Antibody variants against a Streptomyces ASCH domain protein

The target is an ASCH domain-containing protein from Streptomyces, or possibly one domain of it.

Target sequence: MTMTSIEPVFEIDGQRYEAGDRVRFPRAATRKDRARIYEITEAGPDGITAEVDGCRYQLSRGDIAAIGIVHADQK

Starting antibody Fv: VH: QVQLVQSGAEVKKPGASVKVSCKAFGYTFIYYYIHWVRQAPGQGLEWVGWIFIHDGDINYAQKFQGRVTMTRDTSISTAYMELSRLRSDDTAVYYCARARKWLQNLDIWGQGTMVTVSS VL: DIQMTQSPSSVSASVGDRVTIACRASESVGALLNWYQQRPGKAPQLLIYAANILHSGVPSRFSGSGSGTDFTLTINSLQPEDFATYYCQQYHSGPHTFGGGTKLEIK

Predicted complex (target, then binder):
Amino acid sequence: MTMTSIEPVFEIDGQRYEAGDRVRFPRAATRKDRARIYEITEAGPDGITAEVDGCRYQLSRGDIAAIGIVHADQK
Amino acid sequence: QVQLVQSGAEVKKPGASVKVSCKAFGYTFIYYYIHWVRQAPGQGLEWVGWIFIHDGDINYAQKFQGRVTMTRDTSISTAYMELSRLRSDDTAVYYCARARKWLQNLDIWGQGTMVTVSS
Amino acid sequence: DIQMTQSPSSVSASVGDRVTIACRASESVGALLNWYQQRPGKAPQLLIYAANILHSGVPSRFSGSGSGTDFTLTINSLQPEDFATYYCQQYHSGPHTFGGGTKLEIK
Repeated sequence: MTMTSIEPVFEIDGQRYEAGDRVRFPRAATRKDRARIYEITEAGPDGITAEVDGCRYQLSRGDIAAIGIVHADQK
Repeated sequence: QVQLVQSGAEVKKPGASVKVSCKAFGYTFIYYYIHWVRQAPGQGLEWVGWIFIHDGDINYAQKFQGRVTMTRDTSISTAYMELSRLRSDDTAVYYCARARKWLQNLDIWGQGTMVTVSS
Repeated sequence: DIQMTQSPSSVSASVGDRVTIACRASESVGALLNWYQQRPGKAPQLLIYAANILHSGVPSRFSGSGSGTDFTLTINSLQPEDFATYYCQQYHSGPHTFGGGTKLEIK
């Protein structure tokens, strides 16, 4: 039996992101948003869902390419 | 369908105030910014400010500081811009437009509200 | 405030031409730059965000490039419906200033 799975992982610039990760968006438009830490609640090859203040936001690969993404915690 | 619908044209005298409304349809209002942008007849676009609908945080262009107030009523999915102490050079079409968090790209615009200030 | 300077202020071109429109910021805005199209009597419409990302539904003949202070909008194979005024806007810092506009006229 061959099992195929799709990893719930978003990968960009050689970095991997998955649900539970804490991230920043360093090229976001406002200083407040650049400083904020978000939690990833879902991840996949096409993008992520990020949460802050009880709100969930869907971000495509293109969105993330534009605003950047970095791990907020020490890796 | 996603759209922003603005209140109708206004004619005002110098010194008065105007309050323009912008009602959102077809999307989750609290997740977006509303920007206000104006355009005087035959002129370019001028940024007035934004409001983040979720928490009501605001940012006004310095030129309008002290004369503009941006508010929202989330129960009716409506944003407002009030401009006080009007003068003739405030004559313009006033647009509301939504922006996505982080990107500030104005992807949906209202139809515009003409505000005419004349004696 | 960051000033945005567009050039040319107007351009006249034929259907099928390649047109470039420049936008210069008075200080670096990184890639935080949008392009809008405004047809006469209409509200502006978003074309490009983050300097080079095409908005959904925008024809592929439009493209953007640049970072820092110098940006361009390129229209390949100009079409009759591209007759409009084009604006850049920075969103690096408030006020989120617009360029003065470039009016594109079709010969």

The site combines a loop around Ala29, strands carrying Tyr38 and Cys55 through Leu59, and helical stretches bearing Lys32, Asp33, Asp63 and Ile67. Target residues have no prefix, while H: and L: mark the antibody's heavy and light chains, each numbered sequentially. All structures and outcomes here are computed predictions, and none comes from a laboratory measurement. Each round edits the incumbent, the best design so far.

1. What happens on changing L:leucine 32 to tyrosine and L:isoleucine 53 to leucine? L:Leu32 grazes Arg27 and Ala29, while L:Ile53 rests against Ala66. Predicted affinity increases, and both edits are carried forward. L:Tyr32 lies against Arg27 and hydrogen-bonds to its backbone, and L:Leu53 meets Gly62. Tyrosine's reach and hydroxyl may suit this loop, but either edit could account for the gain.

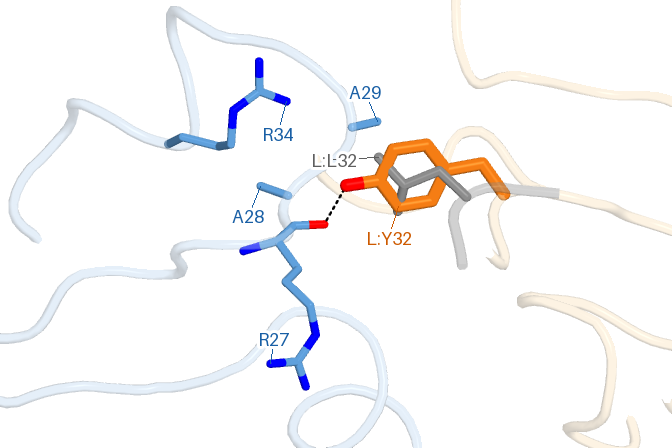
L:leucine 32 to tyrosine near Arg27 and Ala29, with the old side chain gray, the new one orange and target residues blue. The close-ups each come from a single predicted structure, whose polar contacts are dashed; the text follows the consensus of the predictions, so the two can differ.

2. How does the incumbent respond to H:tyrosine 31 to tryptophan with L:alanine 50 to valine? H:Tyr31 lies against Cys55 and Tyr57, and L:Ala50 just reaches Ala66. Predicted binding is reduced, so neither edit stays. H:Trp31 keeps the old neighbors, adds Arg56 and makes a backbone hydrogen bond with Tyr57, while L:Val50 presses on Ala66. These added contacts do not explain the decline.

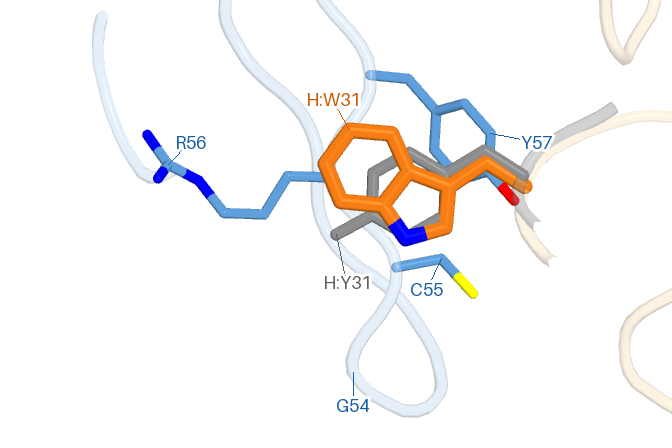
H:tyrosine 31 to tryptophan beside Cys55, Arg56 and Tyr57.

3. What follows from H:leucine 103 to tryptophan and L:leucine 53 to methionine? H:Leu103, in CDR-H3, sits against Asp63 and Ile67, and L:Leu53 touches Gly62. Predicted affinity decreases sharply, and the incumbent stands. The antibody can no longer be placed reliably on the target. A bulky indole may not fit against this helix, though the methionine could also contribute.

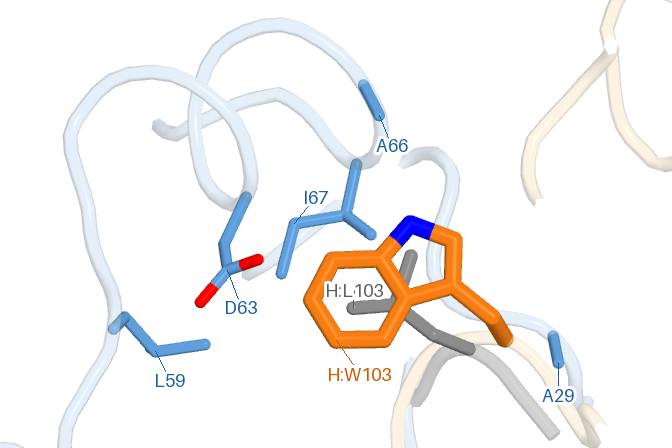
H:leucine 103 to tryptophan among Leu59, Asp63 and Ile67.

4. What comes of H:tyrosine 31 to glutamine with H:histidine 54 to valine? The tyrosine contacts Cys55 and Tyr57, and the histidine brushes Asp53 and Cys55. Predicted binding is essentially unchanged, so the incumbent remains. H:Gln31 still touches Tyr57 and hydrogen-bonds to the Arg56 backbone, while H:Val54 has no lasting contact. The new bond may offset lost packing, which suggests that neither ring is indispensable.

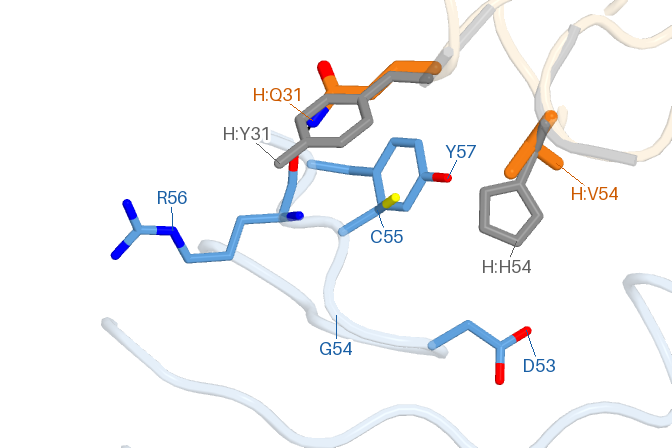
H:tyrosine 31 to glutamine and H:histidine 54 to valine along Asp53 through Tyr57.

5. How do H:tyrosine 31 to aspartate and L:alanine 50 to leucine fare? H:Tyr31 leans on Cys55 and Tyr57, and L:Ala50 lightly touches Ala66. There is a large decrease in predicted affinity, and both edits are dropped. No dependable bound arrangement emerges. A charge against the target's strand could be costly, as could crowding near Ala66.

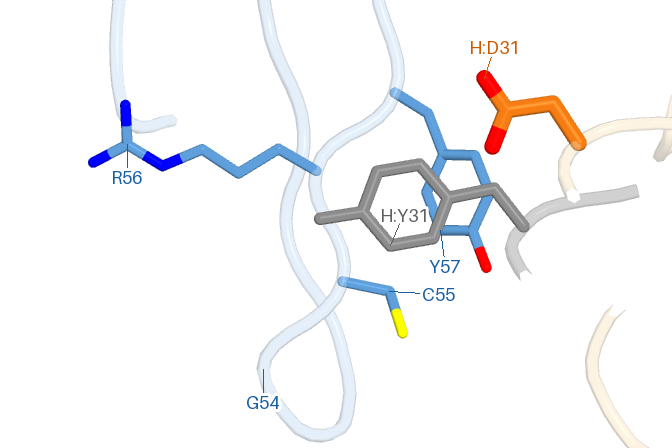
H:tyrosine 31 to aspartate facing Cys55, Arg56 and Tyr57.

6. What about H:tyrosine 31 to lysine with H:lysine 101 to histidine? H:Tyr31 touches Cys55 and Tyr57. H:Lys101 runs along Tyr38 and Tyr57 and forms a salt bridge with Asp33, close to the like-charged Arg36. Predicted binding is greatly reduced, and the incumbent holds. H:Lys31 retains both neighbors and bonds to the Arg56 backbone. H:His101 keeps its packing and hydrogen-bonds to Tyr38, but the salt bridge goes, as does the contact of H:Trp102 with Asp33. Histidine is mostly neutral, so lost charge pairing is a plausible cause, though it is not tested alone.

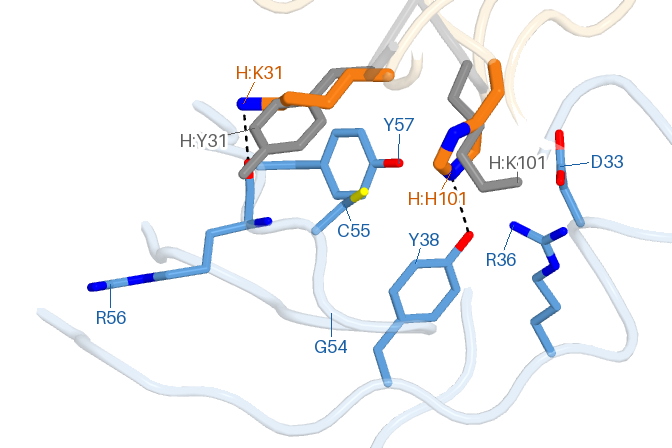
H:lysine 101 to histidine and H:tyrosine 31 to lysine with Asp33, Tyr38, Cys55 and Tyr57.

7. What does H:aspartate 57 to asparagine do by itself? The aspartate makes only glancing contact with Lys32. Predicted affinity decreases, so the edit is discarded. H:Asn57 has no persistent partner on the target. The two side chains are similar in size, which points to lost attraction between the negative charge and Lys32, a force that needs no close packing.

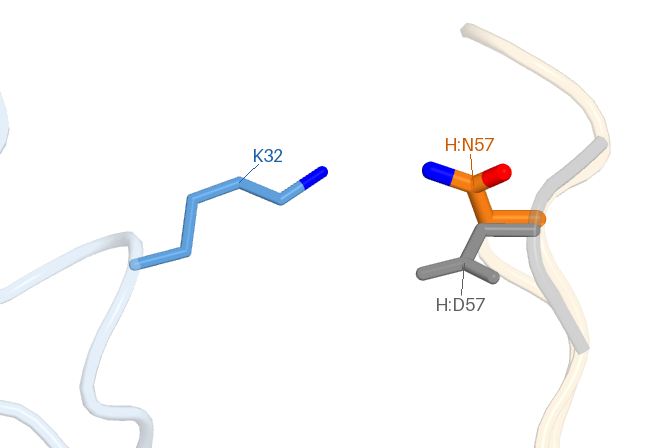
H:aspartate 57 to asparagine near Lys32.

8. What is the effect of H:glutamine 104 to methionine? In the incumbent, the glutamine only skims Ala29. Predicted binding is improved, and this variant becomes the incumbent. H:Met104 lightly touches Ala29 and Thr30. A flexible, nonpolar side chain may suit this loop better than an amide, although such faint contacts leave the reason uncertain.

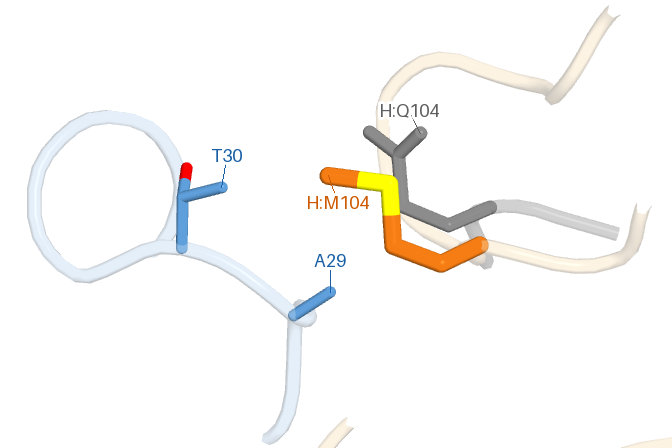
H:glutamine 104 to methionine beside Ala29 and Thr30.

9. Where do H:tyrosine 31 to phenylalanine and L:tyrosine 49 to tryptophan lead? H:Tyr31 rests on Cys55 and Tyr57, and the framework residue L:Tyr49 hydrogen-bonds to Asp63. The pair decreases predicted affinity and is set aside. H:Phe31 keeps the same neighbors, whereas L:Trp49 trades the hydrogen bond for contact with Ala66. H:Leu103 loses Asp63 and L:Leu53 loses Gly62, though H:His54 gains Cys55 and H:Arg100 bonds to the Gln58 backbone. A disturbed fit around Asp63 may outweigh those gains.

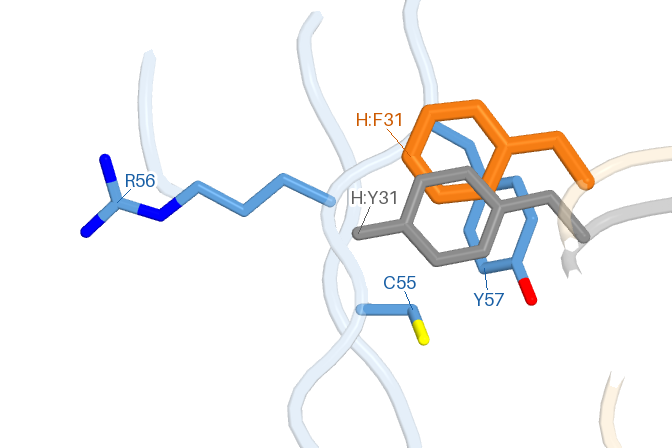
H:tyrosine 31 to phenylalanine next to Cys55, Arg56 and Tyr57.

10. What results from H:tyrosine 33 to aspartate with L:tyrosine 49 to leucine? H:Tyr33 grazes the target's Thr30 and Asp33, and L:Tyr49 bonds to Asp63. Predicted affinity decreases steeply, leaving the incumbent in place. H:Asp33 finds no stable contact, and L:Leu49 meets Ala66 instead of Asp63. L:Tyr32 loses its bond to Arg27 and L:Leu53 leaves Gly62, while H:His54, H:Arg100 and H:Leu103 gain contacts. The missing hydrogen bonds and an acid placed near the target's Asp33 may both matter.

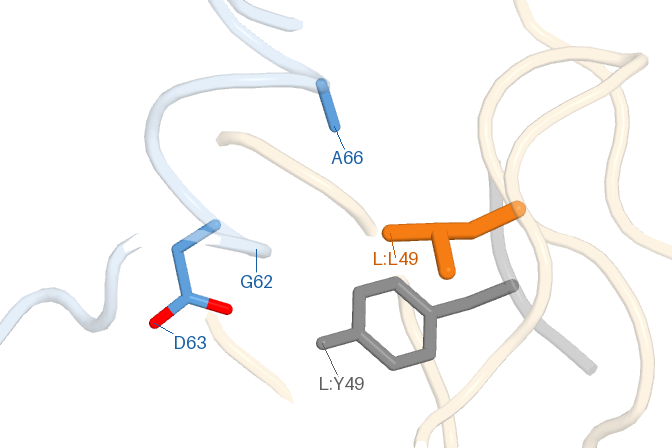
L:tyrosine 49 to leucine by Gly62, Asp63 and Ala66.

11. How does the design take L:leucine 53 to lysine and L:tyrosine 91 to aspartate? These residues sit against Gly62 and Ala29, respectively. Predicted binding is much reduced, and neither edit is kept. The modelled complex is too uncertain to show contacts. Both edits put charges beside small, uncharged residues, which probably offer little to repay the cost of shedding water.

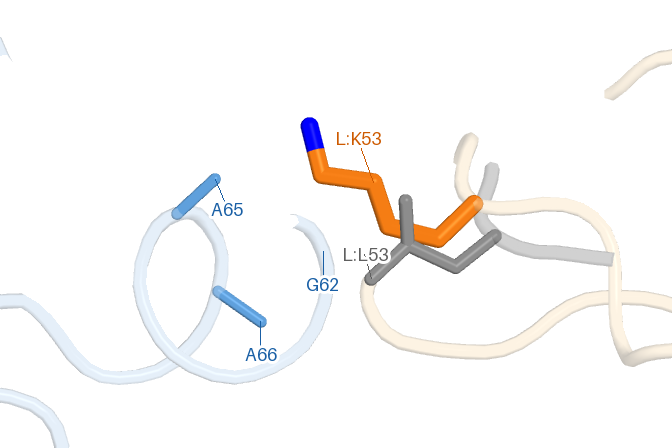
L:leucine 53 to lysine near Gly62, Ala65 and Ala66.

12. What happens with H:arginine 100 to asparagine and H:methionine 104 to tyrosine? The arginine forms a salt bridge with Asp63, and the methionine brushes Ala29 and Thr30. A large decrease in predicted affinity follows, so the incumbent stays. H:Asn100 scarcely reaches Asp63, and L:Tyr49 loses its bond there too. H:Tyr104 settles on Ala29, while L:Ala50 and L:Leu53 meet Ala66. Depriving Asp63 of its polar partners is the likeliest cost, but the tyrosine may share the blame.

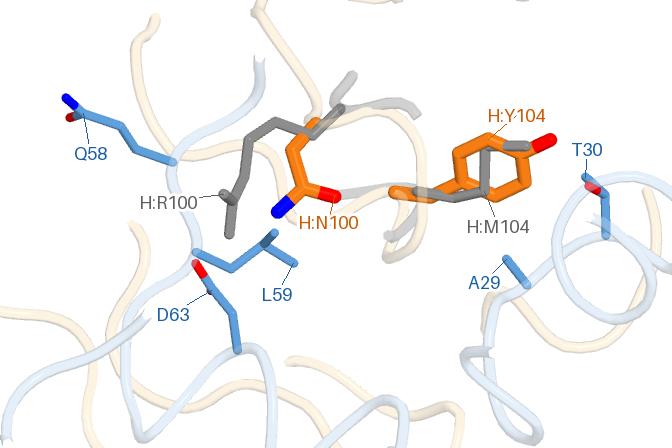
H:methionine 104 to tyrosine and H:arginine 100 to asparagine with Ala29, Thr30 and Asp63.

13. What does H:methionine 104 to valine bring? The methionine lies at the fringe of Ala29 and Thr30. Predicted binding is reduced, and methionine is retained. H:Val104 grazes only Ala29. H:Leu103 loses Asp63, although H:Arg100 bonds to the Gln58 backbone and L:Ala50 gains Ala66. Nonpolar character alone seems insufficient, as short, branched valine lacks methionine's reach and flexibility.

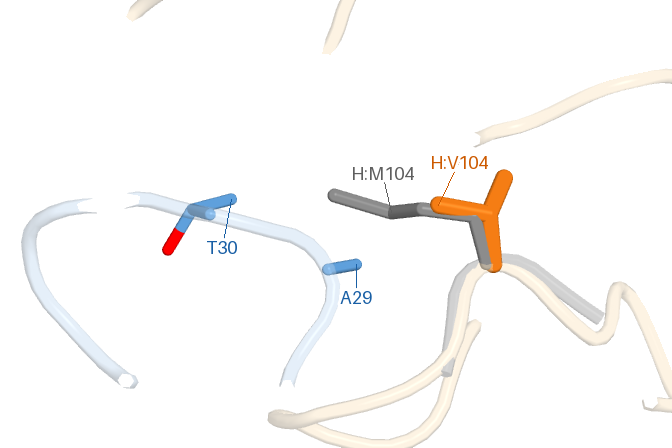
H:methionine 104 to valine beside Ala29 and Thr30.

14. How do H:tyrosine 33 to phenylalanine and L:tyrosine 49 to aspartate turn out? H:Tyr33 skims Thr30 and Asp33, while L:Tyr49 hydrogen-bonds to Asp63. Predicted affinity decreases greatly, and the incumbent is kept. The prediction settles on no clear binding position. Repulsion between L:Asp49 and Asp63 is a reasonable guess, though the hydroxyl removed from H:Tyr33 might also count.

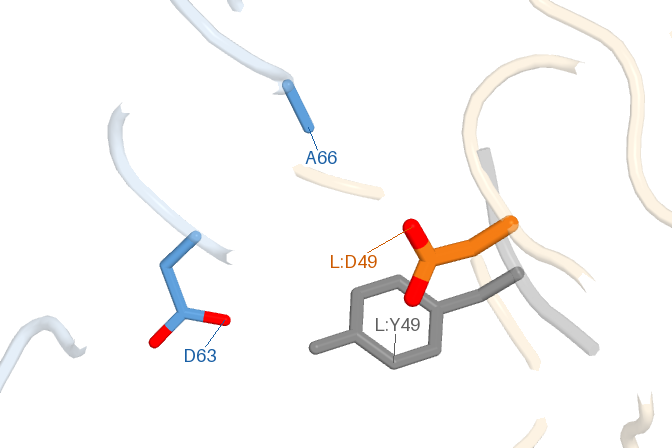
L:tyrosine 49 to aspartate near Asp63 and Ala66.

15. What comes of H:tryptophan 102 to leucine with L:tyrosine 32 to threonine? H:Trp102 nestles among Phe25, Ala28, Asp33, Tyr38, Tyr57, Leu59 and Ile67, hydrogen-bonds to Tyr38 and pairs backbone to backbone with Ala29. L:Tyr32 bonds to the Arg27 backbone. Predicted affinity increases, and both edits join the incumbent. H:Leu102 keeps the backbone bond and most of the packing, giving up Ala28, Tyr57 and the bond to Tyr38. L:Thr32 makes no consistent contact, H:His54 gains Cys55 and H:Tyr31 loses Tyr57. Leucine may fit the pocket more easily, but the contacts do not explain the gain, and neither edit can claim it alone.

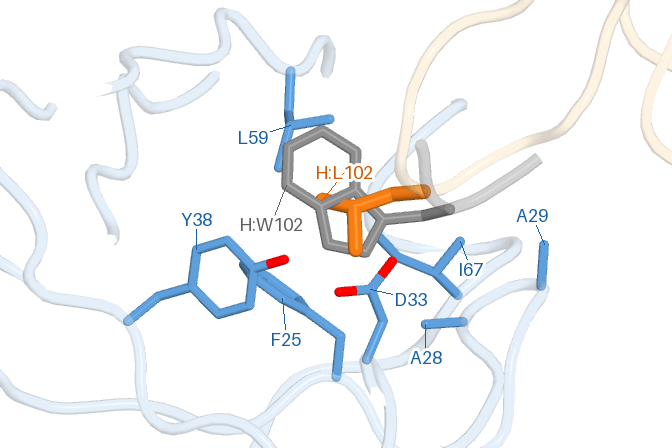
H:tryptophan 102 to leucine among Phe25, Tyr38, Leu59 and Ile67.

16. What follows from H:aspartate 57 to glutamine and H:arginine 100 to lysine? In this incumbent both form salt bridges, H:Asp57 with Lys32 and H:Arg100 with Asp63. Predicted binding is reduced, so both edits are left behind. H:Gln57 only brushes Lys32, while H:Lys100 preserves its bridge and bonds to the Gln58 backbone. As in round 7, removing the charge opposite Lys32 is the probable cost, though lysine is not tested separately.

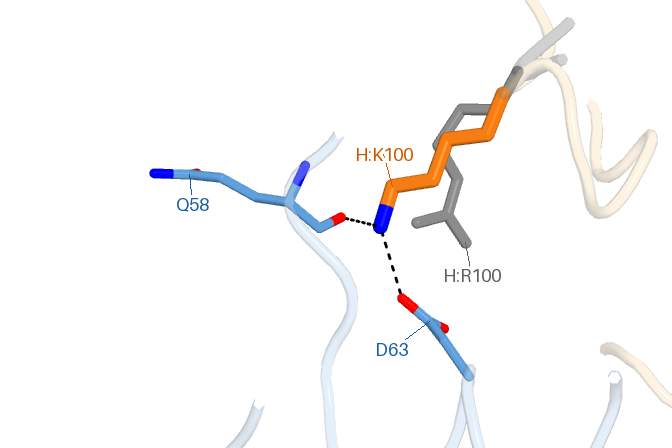
H:arginine 100 to lysine next to Gln58 and Asp63.

17. What is the effect of H:arginine 100 to glycine with H:leucine 103 to serine? The arginine pairs with Asp63, and the leucine rests against Asp63 and Ile67. Predicted affinity decreases sharply, and the incumbent stands. No trustworthy placement of the antibody results. Removing both a salt bridge and nonpolar packing probably leaves too little hold on this helix.

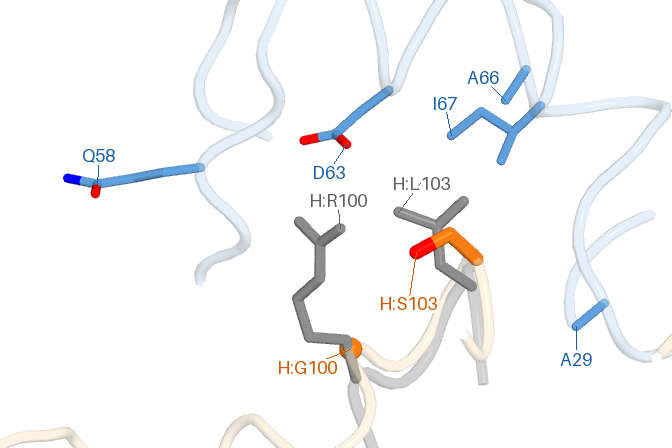
H:leucine 103 to serine and H:arginine 100 to glycine with Gln58, Asp63 and Ile67.

The best design overall is the incumbent from round 15, which differs from the start by H:Leu102, H:Met104, L:Thr32 and L:Leu53. Its predicted binding is greatly improved over the start, and its interface is modelled with confidence.

Final sequence: VH: QVQLVQSGAEVKKPGASVKVSCKAFGYTFIYYYIHWVRQAPGQGLEWVGWIFIHDGDINYAQKFQGRVTMTRDTSISTAYMELSRLRSDDTAVYYCARARKLLMNLDIWGQGTMVTVSS VL: DIQMTQSPSSVSASVGDRVTIACRASESVGATLNWYQQRPGKAPQLLIYAANLLHSGVPSRFSGSGSGTDFTLTINSLQPEDFATYYCQQYHSGPHTFGGGTKLEIK

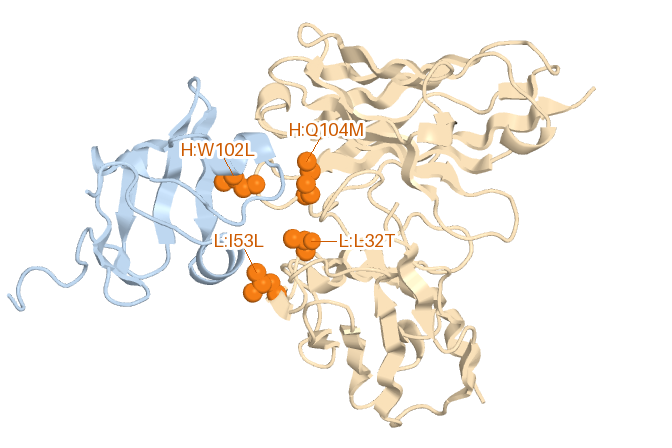
The whole final complex, with the target pale blue, the antibody pale orange and side chains that differ from the start as orange spheres.

The predictions favor a nonpolar CDR-H3 core flanked by matched charges. H:Leu102 occupies the pocket lined by Phe25, Tyr38, Leu59 and Ile67 and bonds to the Ala29 backbone, while H:Leu103 covers the neighboring helix. Near Ala29, flexible H:Met104 is preferred to glutamine or valine. Around this core, the favored designs keep positive side chains at H:100 and H:101 for Asp63 and Asp33, a negative one at H:57 for Lys32, and L:Tyr49 as a hydrogen-bond partner for Asp63. Uncharged L:Leu53 and L:Tyr91 cover Gly62 and Ala29, and H:Tyr31 and H:His54 form an edge that tolerates some change.

The predictions argue against neutralizing the paired charges, putting acids near the target's aspartates, placing charges on its small uncharged residues, or adding bulk at H:103 or L:50. Most of these cautions rest on paired edits, so the evidence is firmest at H:57 and H:104. Extra contacts alone are a poor guide to predicted affinity at this site.